# Mutating a minibinder against a HicA family toxin

The target was a HicA family addiction module toxin from Bacillota, possibly one domain of it, and the binder was an 83-residue helical miniprotein.

Target: MASWKDFRKFLLNDGWIFVRHGSRDDIYEKELPNGEILRTRVSKSSGEIGKGLFSQILKKDLGGITKEEFNKTLKKKKK

Starting binder: MSADKILRELDEEFEGLSPILRRLAKRLAKINIERYGKNISFREAREIVRNVVHYFKEMSEEMGEKEFVELQEAAFKNHEKRA

A model of the two together, with the target as the first chain:
Amino acid sequence: MASWKDFRKFLLNDGWIFVRHGSRDDIYEKELPNGEILRTRVSKSSGEIGKGLFSQILKKDLGGITKEEFNKTLKKKKK
Amino acid sequence: MSADKILRELDEEFEGLSPILRRLAKRLAKINIERYGKNISFREAREIVRNVVHYFKEMSEEMGEKEFVELQEAAFKNHEKRA
Repeated sequence: MASWKDFRKFLLNDGWIFVRHGSRDDIYEKELPNGEILRTRVSKSSGEIGKGLFSQILKKDLGGITKEEFNKTLKKKKK
Repeated sequence: MSADKILRELDEEFEGLSPILRRLAKRLAKINIERYGKNISFREAREIVRNVVHYFKEMSEEMGEKEFVELQEAAFKNHEKRA
């Protein structure tokens, strides 16, 4: 499924910036045109994101994007 | 004190990074320092700088410098596109 490493790549491709280290994760933020700031956390551990957690991340942190949209952004422009 | 002056005073914190990583790390640190706005302490700014430098070292080791540089440049470009 999706890994924490893939999630980092998604965030960078989607214009998120690293803000700080948390105790077990890194904090990223994205400022929207309306001034709203989205925030999400990326685990420092290796491995895959649990399916339930990934669904919550997509819905709660990433603005309700689909898995397909996530994968498109993750694979954005490598030519 | 401005973010640029703070970063000049903390320049030695970036010495472990390659020249291109230093440029990108300073840019990210500046963004994070400026988010505090007024009245950031030097100690707080130094912690921001150290966190950014540590992050860059980890990402460079994990992904390789070339890939990380490309991703970080994309992040900045997309960050600037907000209207």

The site spanned a target helix carrying Arg8, Lys9, Leu12 and Asn13, and strands carrying Ile17, Phe18, His21, Tyr28, Glu29 and Glu31. Binder Leu28, Val52 and Tyr55 gathered around target Phe18, while binder Leu71 and Ala75 covered target Leu12. Binder Arg35, Glu67 and Arg82 formed salt bridges.

All structures and outcomes here were computed rather than measured, with each effect judged by a structure prediction model's score for the interface. Every step began from the working design, the best so far, and was compared with it.

## Step 1: Y55V

Y55V ranked far worse than the starting design. Binder Tyr55, in helix 3, had rested against target Phe18 and Tyr28 and hydrogen-bonded to the latter. Valine probably lacked the reach to replace it, and the binder could not be placed reliably.

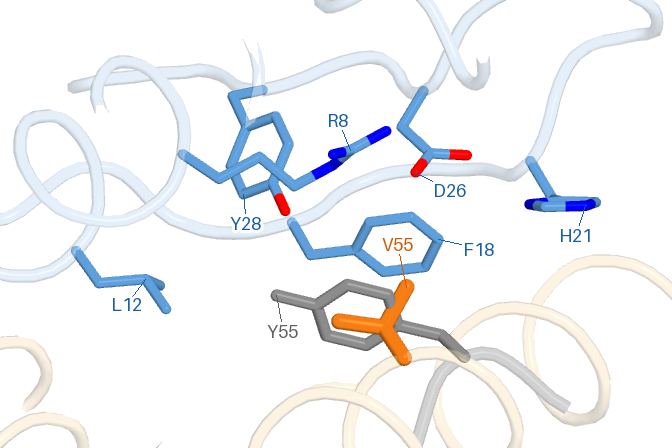
Y55V, with the old side chain gray, the new one orange, and target residues including Phe18 and Tyr28 blue. In every panel, a dashed line is a polar contact in that particular model; only those that persist from model to model count as bonds in the text.

## Step 2: N51D+Y55A+R82N

By the score, N51D+Y55A+R82N was far inferior. The original residues had contacted target His21, the Phe18 and Tyr28 pair, and Glu31, respectively. No dependable complex emerged. Losing the tyrosine ring was a plausible cause, though the mutations were not separated.

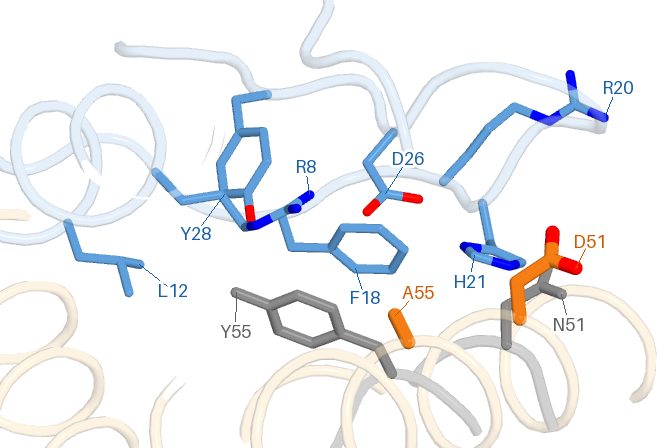
Y55A and N51D near target Phe18, His21 and Tyr28.

## Step 3: L28I+E67G

L28I+E67G ranked much worse. Binder Leu28 had touched target Phe18, and binder Glu67 had paired with target Lys9. The binding mode became uncertain, perhaps because isoleucine branches closer to the backbone, or because glycine removes the charge and tends to destabilize helices.

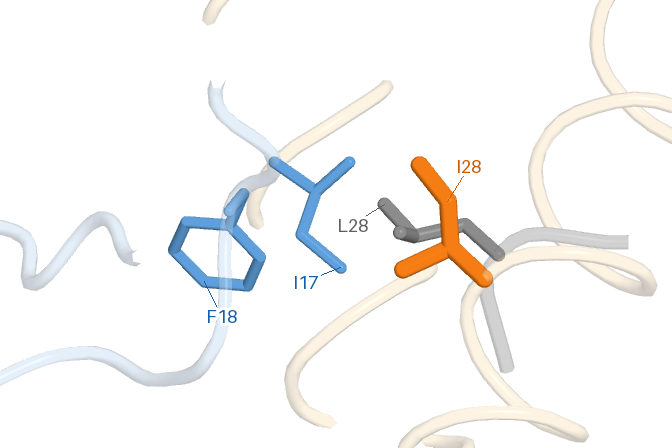
L28I laid onto the earlier design's pose, beside target Ile17 and Phe18.

## Step 4: H54S

H54S ranked better and became the working design. Binder His54 had simply leaned on target His21, whereas serine hydrogen-bonded to it. Binder Asn51 also gained a hydrogen bond to that histidine's backbone. A small hydroxyl side chain apparently suited this polar spot better than a second ring.

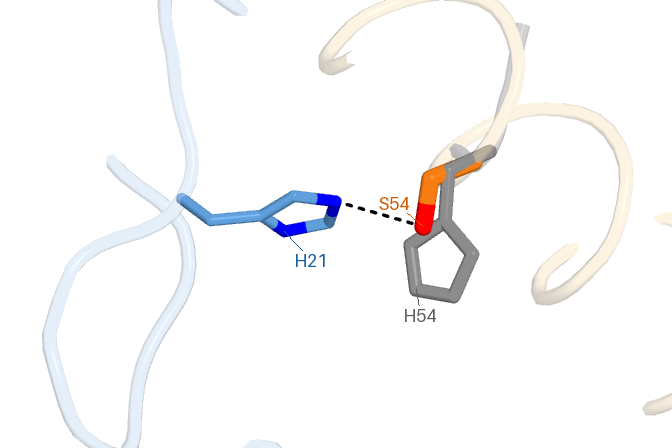
H54S beside target His21.

## Step 5: V52E

V52E was inferior by the score. Glutamate touched target Phe18 as valine had, but binder Asn51 lost its packing on that ring and its hydrogen bond to the target His21 backbone. A charge against a hydrophobic surface may have disturbed the local fit.

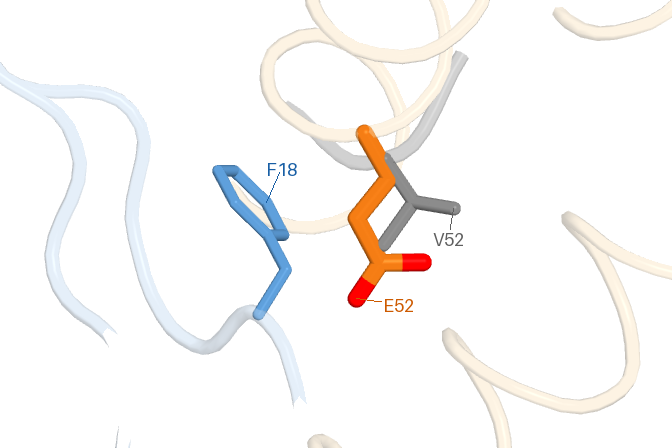
V52E beside target Phe18.

## Step 6: E62L+A74T

E62L+A74T proved far superior by the score, and both mutations were carried forward. The old residues had only grazed the target. Now binder Leu62 lay against target Lys5, and binder Thr74 against target Asn13. Binder Leu28, Met63 and Phe68 also gained contacts with target Ile17, Lys9 and Leu12, respectively. Broader packing, mostly along the target helix, probably explained the gain, although neither mutation could be credited alone.

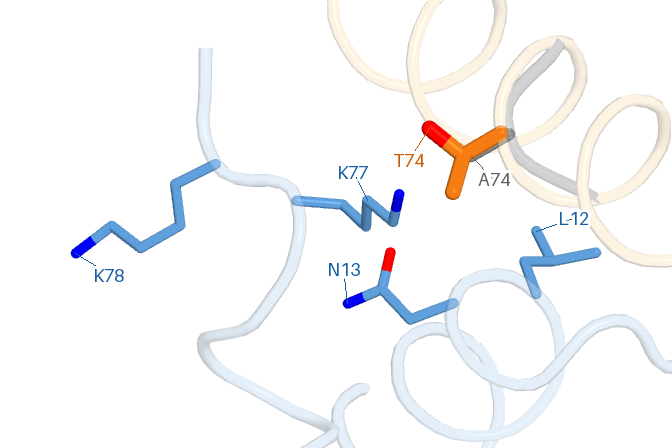
A74T among target Leu12, Asn13, Lys77 and Lys78.

## Step 7: Y55M

With Y55M, the design ranked far worse, and its placement became unreliable. Methionine is long and hydrophobic, but has neither the ring that met target Phe18 and Tyr28 nor a hydroxyl for hydrogen bonding. Hydrophobic character alone seemed insufficient here.

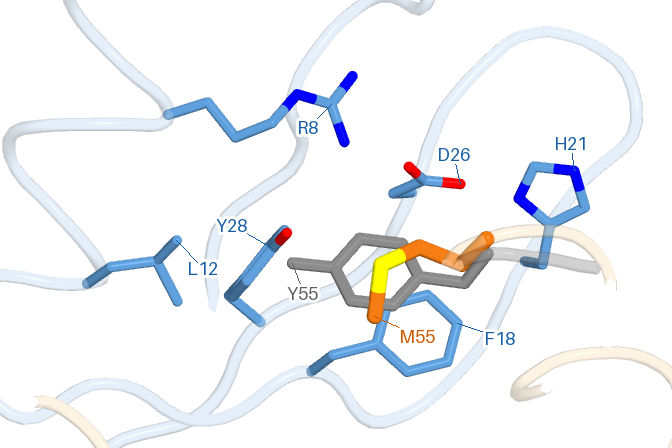
Y55M near target Phe18 and Tyr28.

## Step 8: L28V+R35E

L28V+R35E was much inferior by the score. The shorter valine nearly lost touch with target Ile17 and Phe18. Binder Arg35's salt bridge to target Glu29 gave way to a glutamate near target Glu31, a likely repulsion. New contacts elsewhere, including a salt bridge from binder Glu70 to target Lys77, evidently did not compensate.

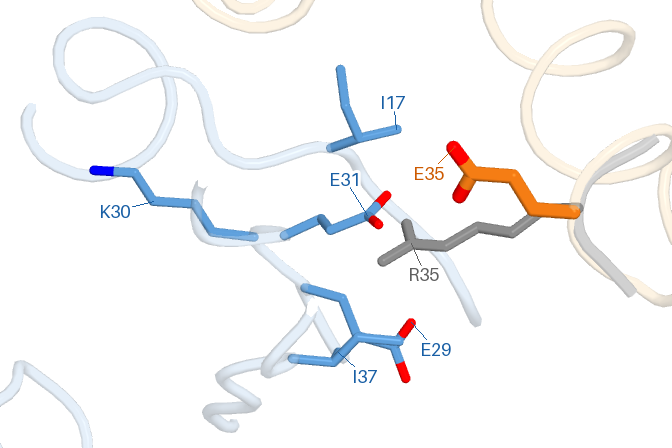
R35E near target Glu29 and Glu31.

## Step 9: Y36A+N51D+V52A

Y36A+N51D+V52A ranked better, and all three mutations entered the working design. Binder position 36 had no consistent target contact before or after. Asp51 kept the packing on target Phe18 and His21 and the hydrogen bond to the His21 backbone, though the bond from its own backbone disappeared. Binder Ala52 only brushed target Phe18, while binder Phe76 gained contact with target Ile17. These mixed changes did not clearly explain the improvement.

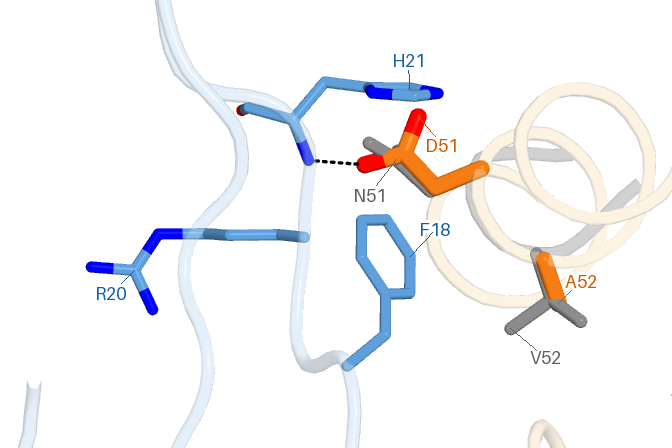
N51D and V52A beside target Phe18, Arg20 and His21.

## Step 10: Y55F+F68K+F76V

Y55F+F68K+F76V ranked far worse and yielded no trustworthy complex. Phenylalanine removed the hydroxyl available to target Tyr28, lysine put a charge where a ring had met target Leu12, and valine offered less surface to target Ile17. Any of these could have contributed.

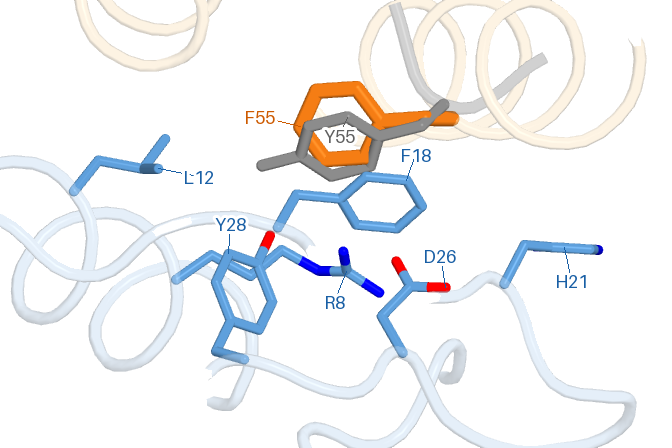
Y55F near target Phe18, Asp26 and Tyr28.

## Step 11: D51V+R82L

The score rated D51V+R82L inferior. Valine still touched target Phe18 and His21 but lacked aspartate's hydrogen bond to the His21 backbone. Leucine exchanged the salt bridge with target Glu31 for contact with target Lys30. Nonpolar packing apparently did not replace the polar interactions.

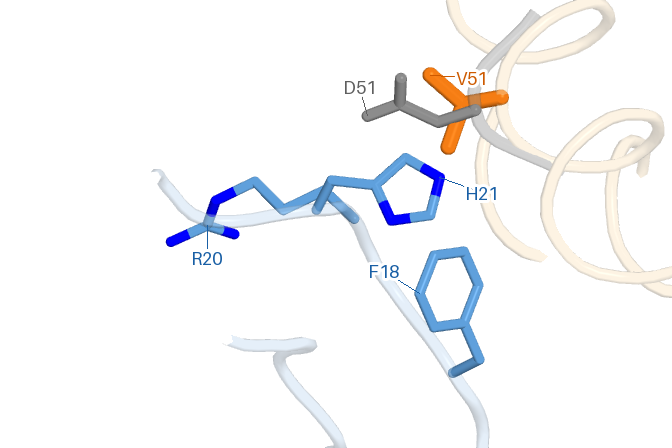
D51V beside target Phe18, Arg20 and His21.

## Step 12: Q72Y+R82F

Q72Y+R82F ranked much worse. Unlike the glutamine, binder Tyr72 packed against target Leu12 and hydrogen-bonded to the target Phe18 backbone. Binder position 82 left target Glu31 for Pro33. Meanwhile, binder Thr74 lost target Asn13, and binder Ala75 lost its backbone hydrogen bond with target Leu12, suggesting that added bulk displaced helix 4.

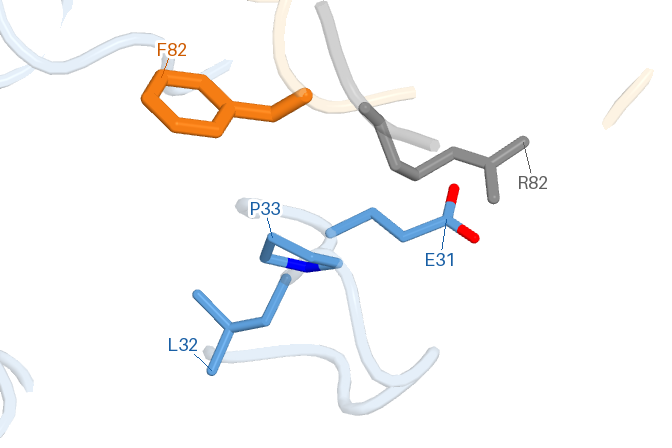
R82F near target Glu31, Leu32 and Pro33.

## Step 13: S54N+L71D+R82E

S54N+L71D+R82E came out far inferior by the score. Binder positions 54 and 51 both lost hydrogen bonds to target His21. Asp71 lost leucine's contact with target Lys9 and set a charge against target Leu12, while Glu82 no longer engaged target Glu31. The damage may have been shared among all three regions.

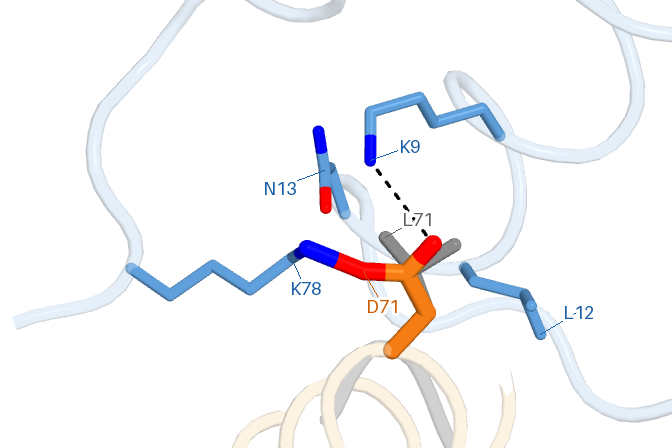
L71D near target Lys9, Leu12 and Asn13.

## Step 14: L62E

The reversion L62E ranked worse. The backbone hydrogen bond to target Lys5 survived, but the packing on it did not. Leucine probably suited the lysine's hydrocarbon stem, whereas glutamate formed no salt bridge despite its opposite charge. This isolated a contribution from one of the step 6 mutations.

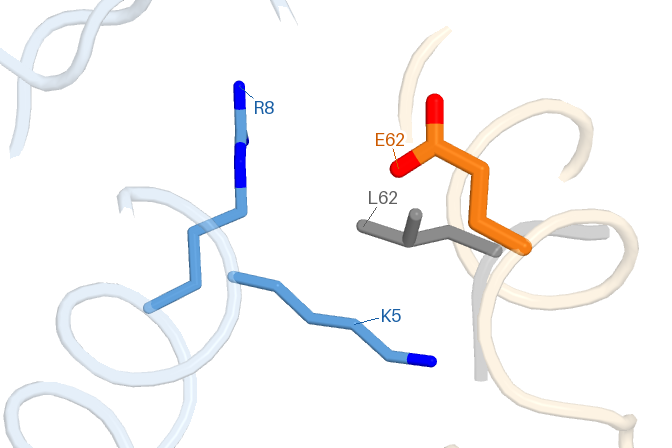
L62E beside target Lys5 and Arg8.

## Step 15: L28W+F76W+R82N

L28W+F76W+R82N ranked far worse, leaving the binder's position unresolved. Binder Leu28 and Phe76 had both touched target Ile17, and two tryptophans may have overcrowded that surface. The arginine that paired with target Glu31 was also gone.

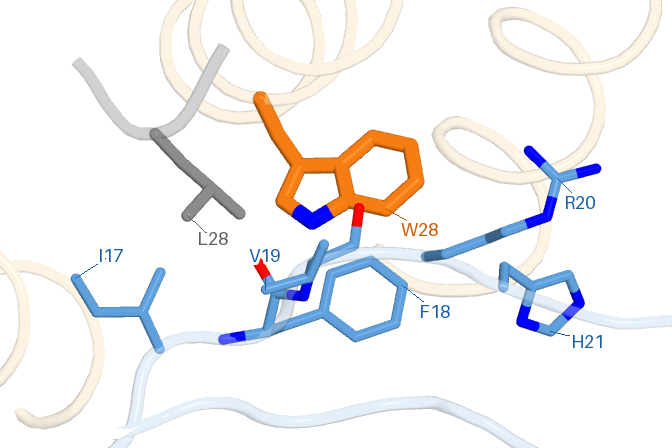
L28W near target Ile17, Phe18 and Val19.

## Step 16: N32M+D51K

By the score, N32M+D51K was greatly inferior. Binder Asn32 and Asp51 had hydrogen-bonded to the target backbone at Phe18 and His21. Their replacements packed on those residues without these bonds, although Lys51 bonded to His21 through its own backbone. Binder Ser54 also lost its hydrogen bond. This target strand seemed to prefer short polar partners.

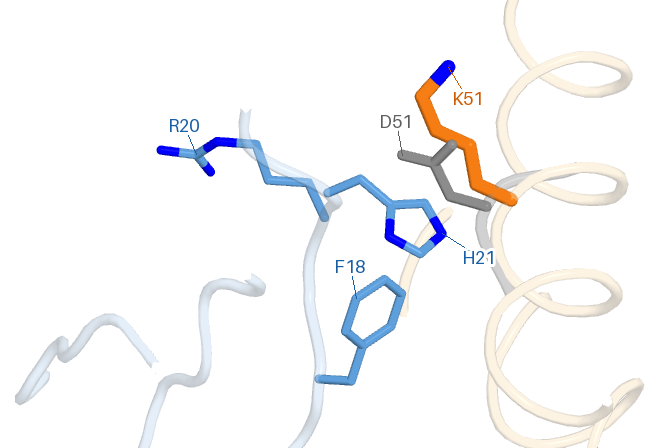
D51K beside target Phe18, Arg20 and His21.

## Step 17: M59I

M59I ranked worse. Isoleucine preserved the contact with target Arg8, but binder Leu62, Met63 and Arg82 lost their packing on target Lys5, Lys9 and Glu31, respectively. The branched side chain may have shifted helix 3 where flexible methionine had fitted.

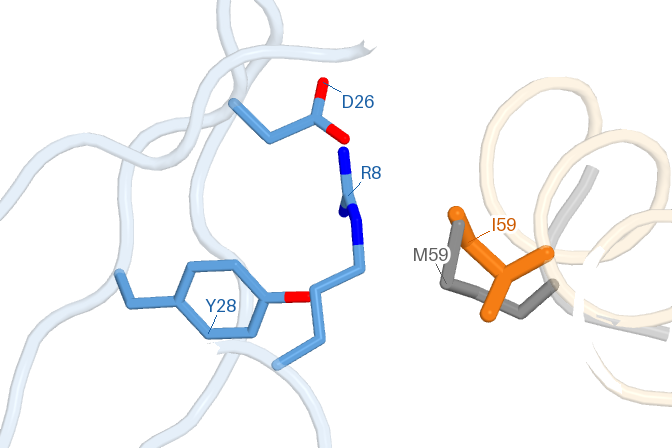
M59I near target Arg8, Asp26 and Tyr28.

## Step 18: R82N

R82N ranked about level with the working design and was not adopted. Asparagine touched target Pro33 instead of forming a salt bridge with target Glu31. That bridge therefore looked dispensable, suggesting that earlier combinations involving binder position 82 suffered mainly from their other mutations.

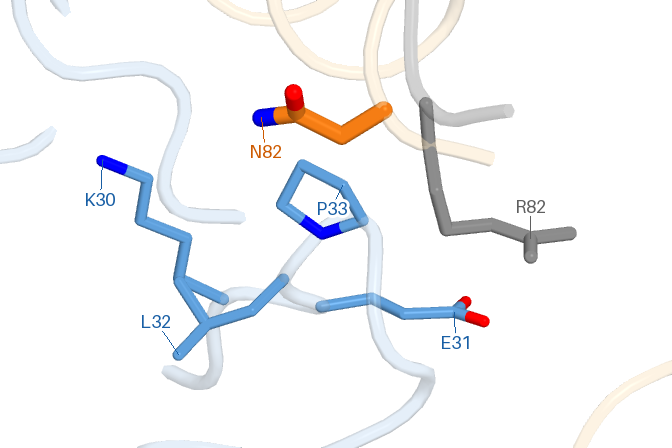
R82N near target Glu31 and Pro33.

## Step 19: D51Q+M63E+A75V

D51Q+M63E+A75V was far inferior by the score. Binder Gln51 kept its hydrogen bond to target His21 but left Phe18, and binder Glu63 gave up methionine's packing on target Arg8 and Lys9. Binder Val75 reached target Gly15 and Ile17 yet lost the backbone hydrogen bond with Leu12. Binder Leu62, Leu71 and Thr74 also shed contacts, suggesting a poorer fit along the target helix.

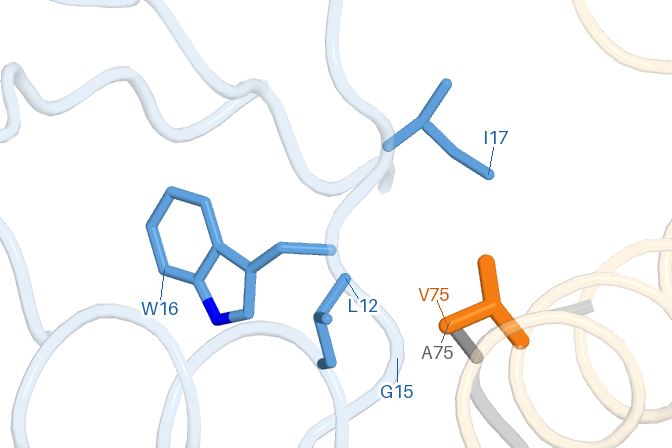
A75V among target Leu12, Gly15, Trp16 and Ile17.

## The resulting design

The best design was the one from step 9, carrying Y36A+N51D+V52A+H54S+E62L+A74T. It ranked far better than the start, and its interface was predicted with confidence.

Final binder: MSADKILRELDEEFEGLSPILRRLAKRLAKINIERAGKNISFREAREIVRDAVSYFKEMSELMGEKEFVELQETAFKNHEKRA

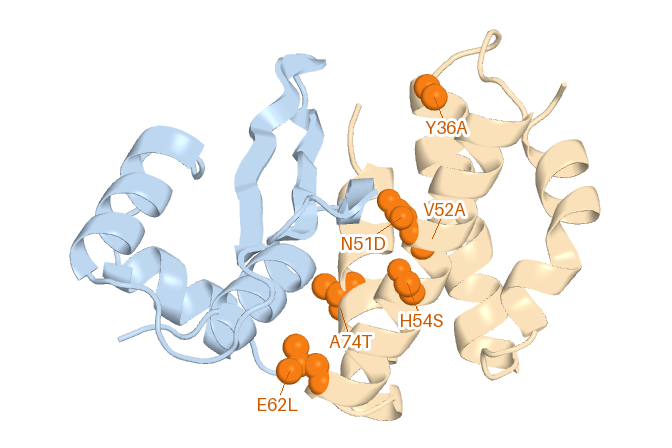
The final complex, with the target pale blue, the binder pale orange and the mutated side chains as orange spheres.

## What this target wants from a binder

The predictions favor hydrophobic cover for target Ile17 and Phe18, with leucine at binder position 28 and tyrosine at 55, which also hydrogen-bonds to target Tyr28. Every variant altering either ranked far worse, though only Tyr55 was changed alone. Along target Phe18 to His21, they favor short hydrogen-bonding side chains: binder Asn32, Asp51 and Ser54.

Against the target helix, the preferred surface is largely nonpolar, even opposite lysine and arginine. Single mutations support binder Met59 and Leu62, while the evidence for Met63, Phe68, Leu71 and a small Ala75 comes from combinations. Binder Arg35 complements target Glu29, whereas Arg82 appears replaceable.

The predictions argue against acidic residues at binder positions 52 and 62 and, less certainly, at 35, 63 and 71. They also suggest avoiding added bulk that gains contacts at the cost of hydrogen bonds to the target backbone.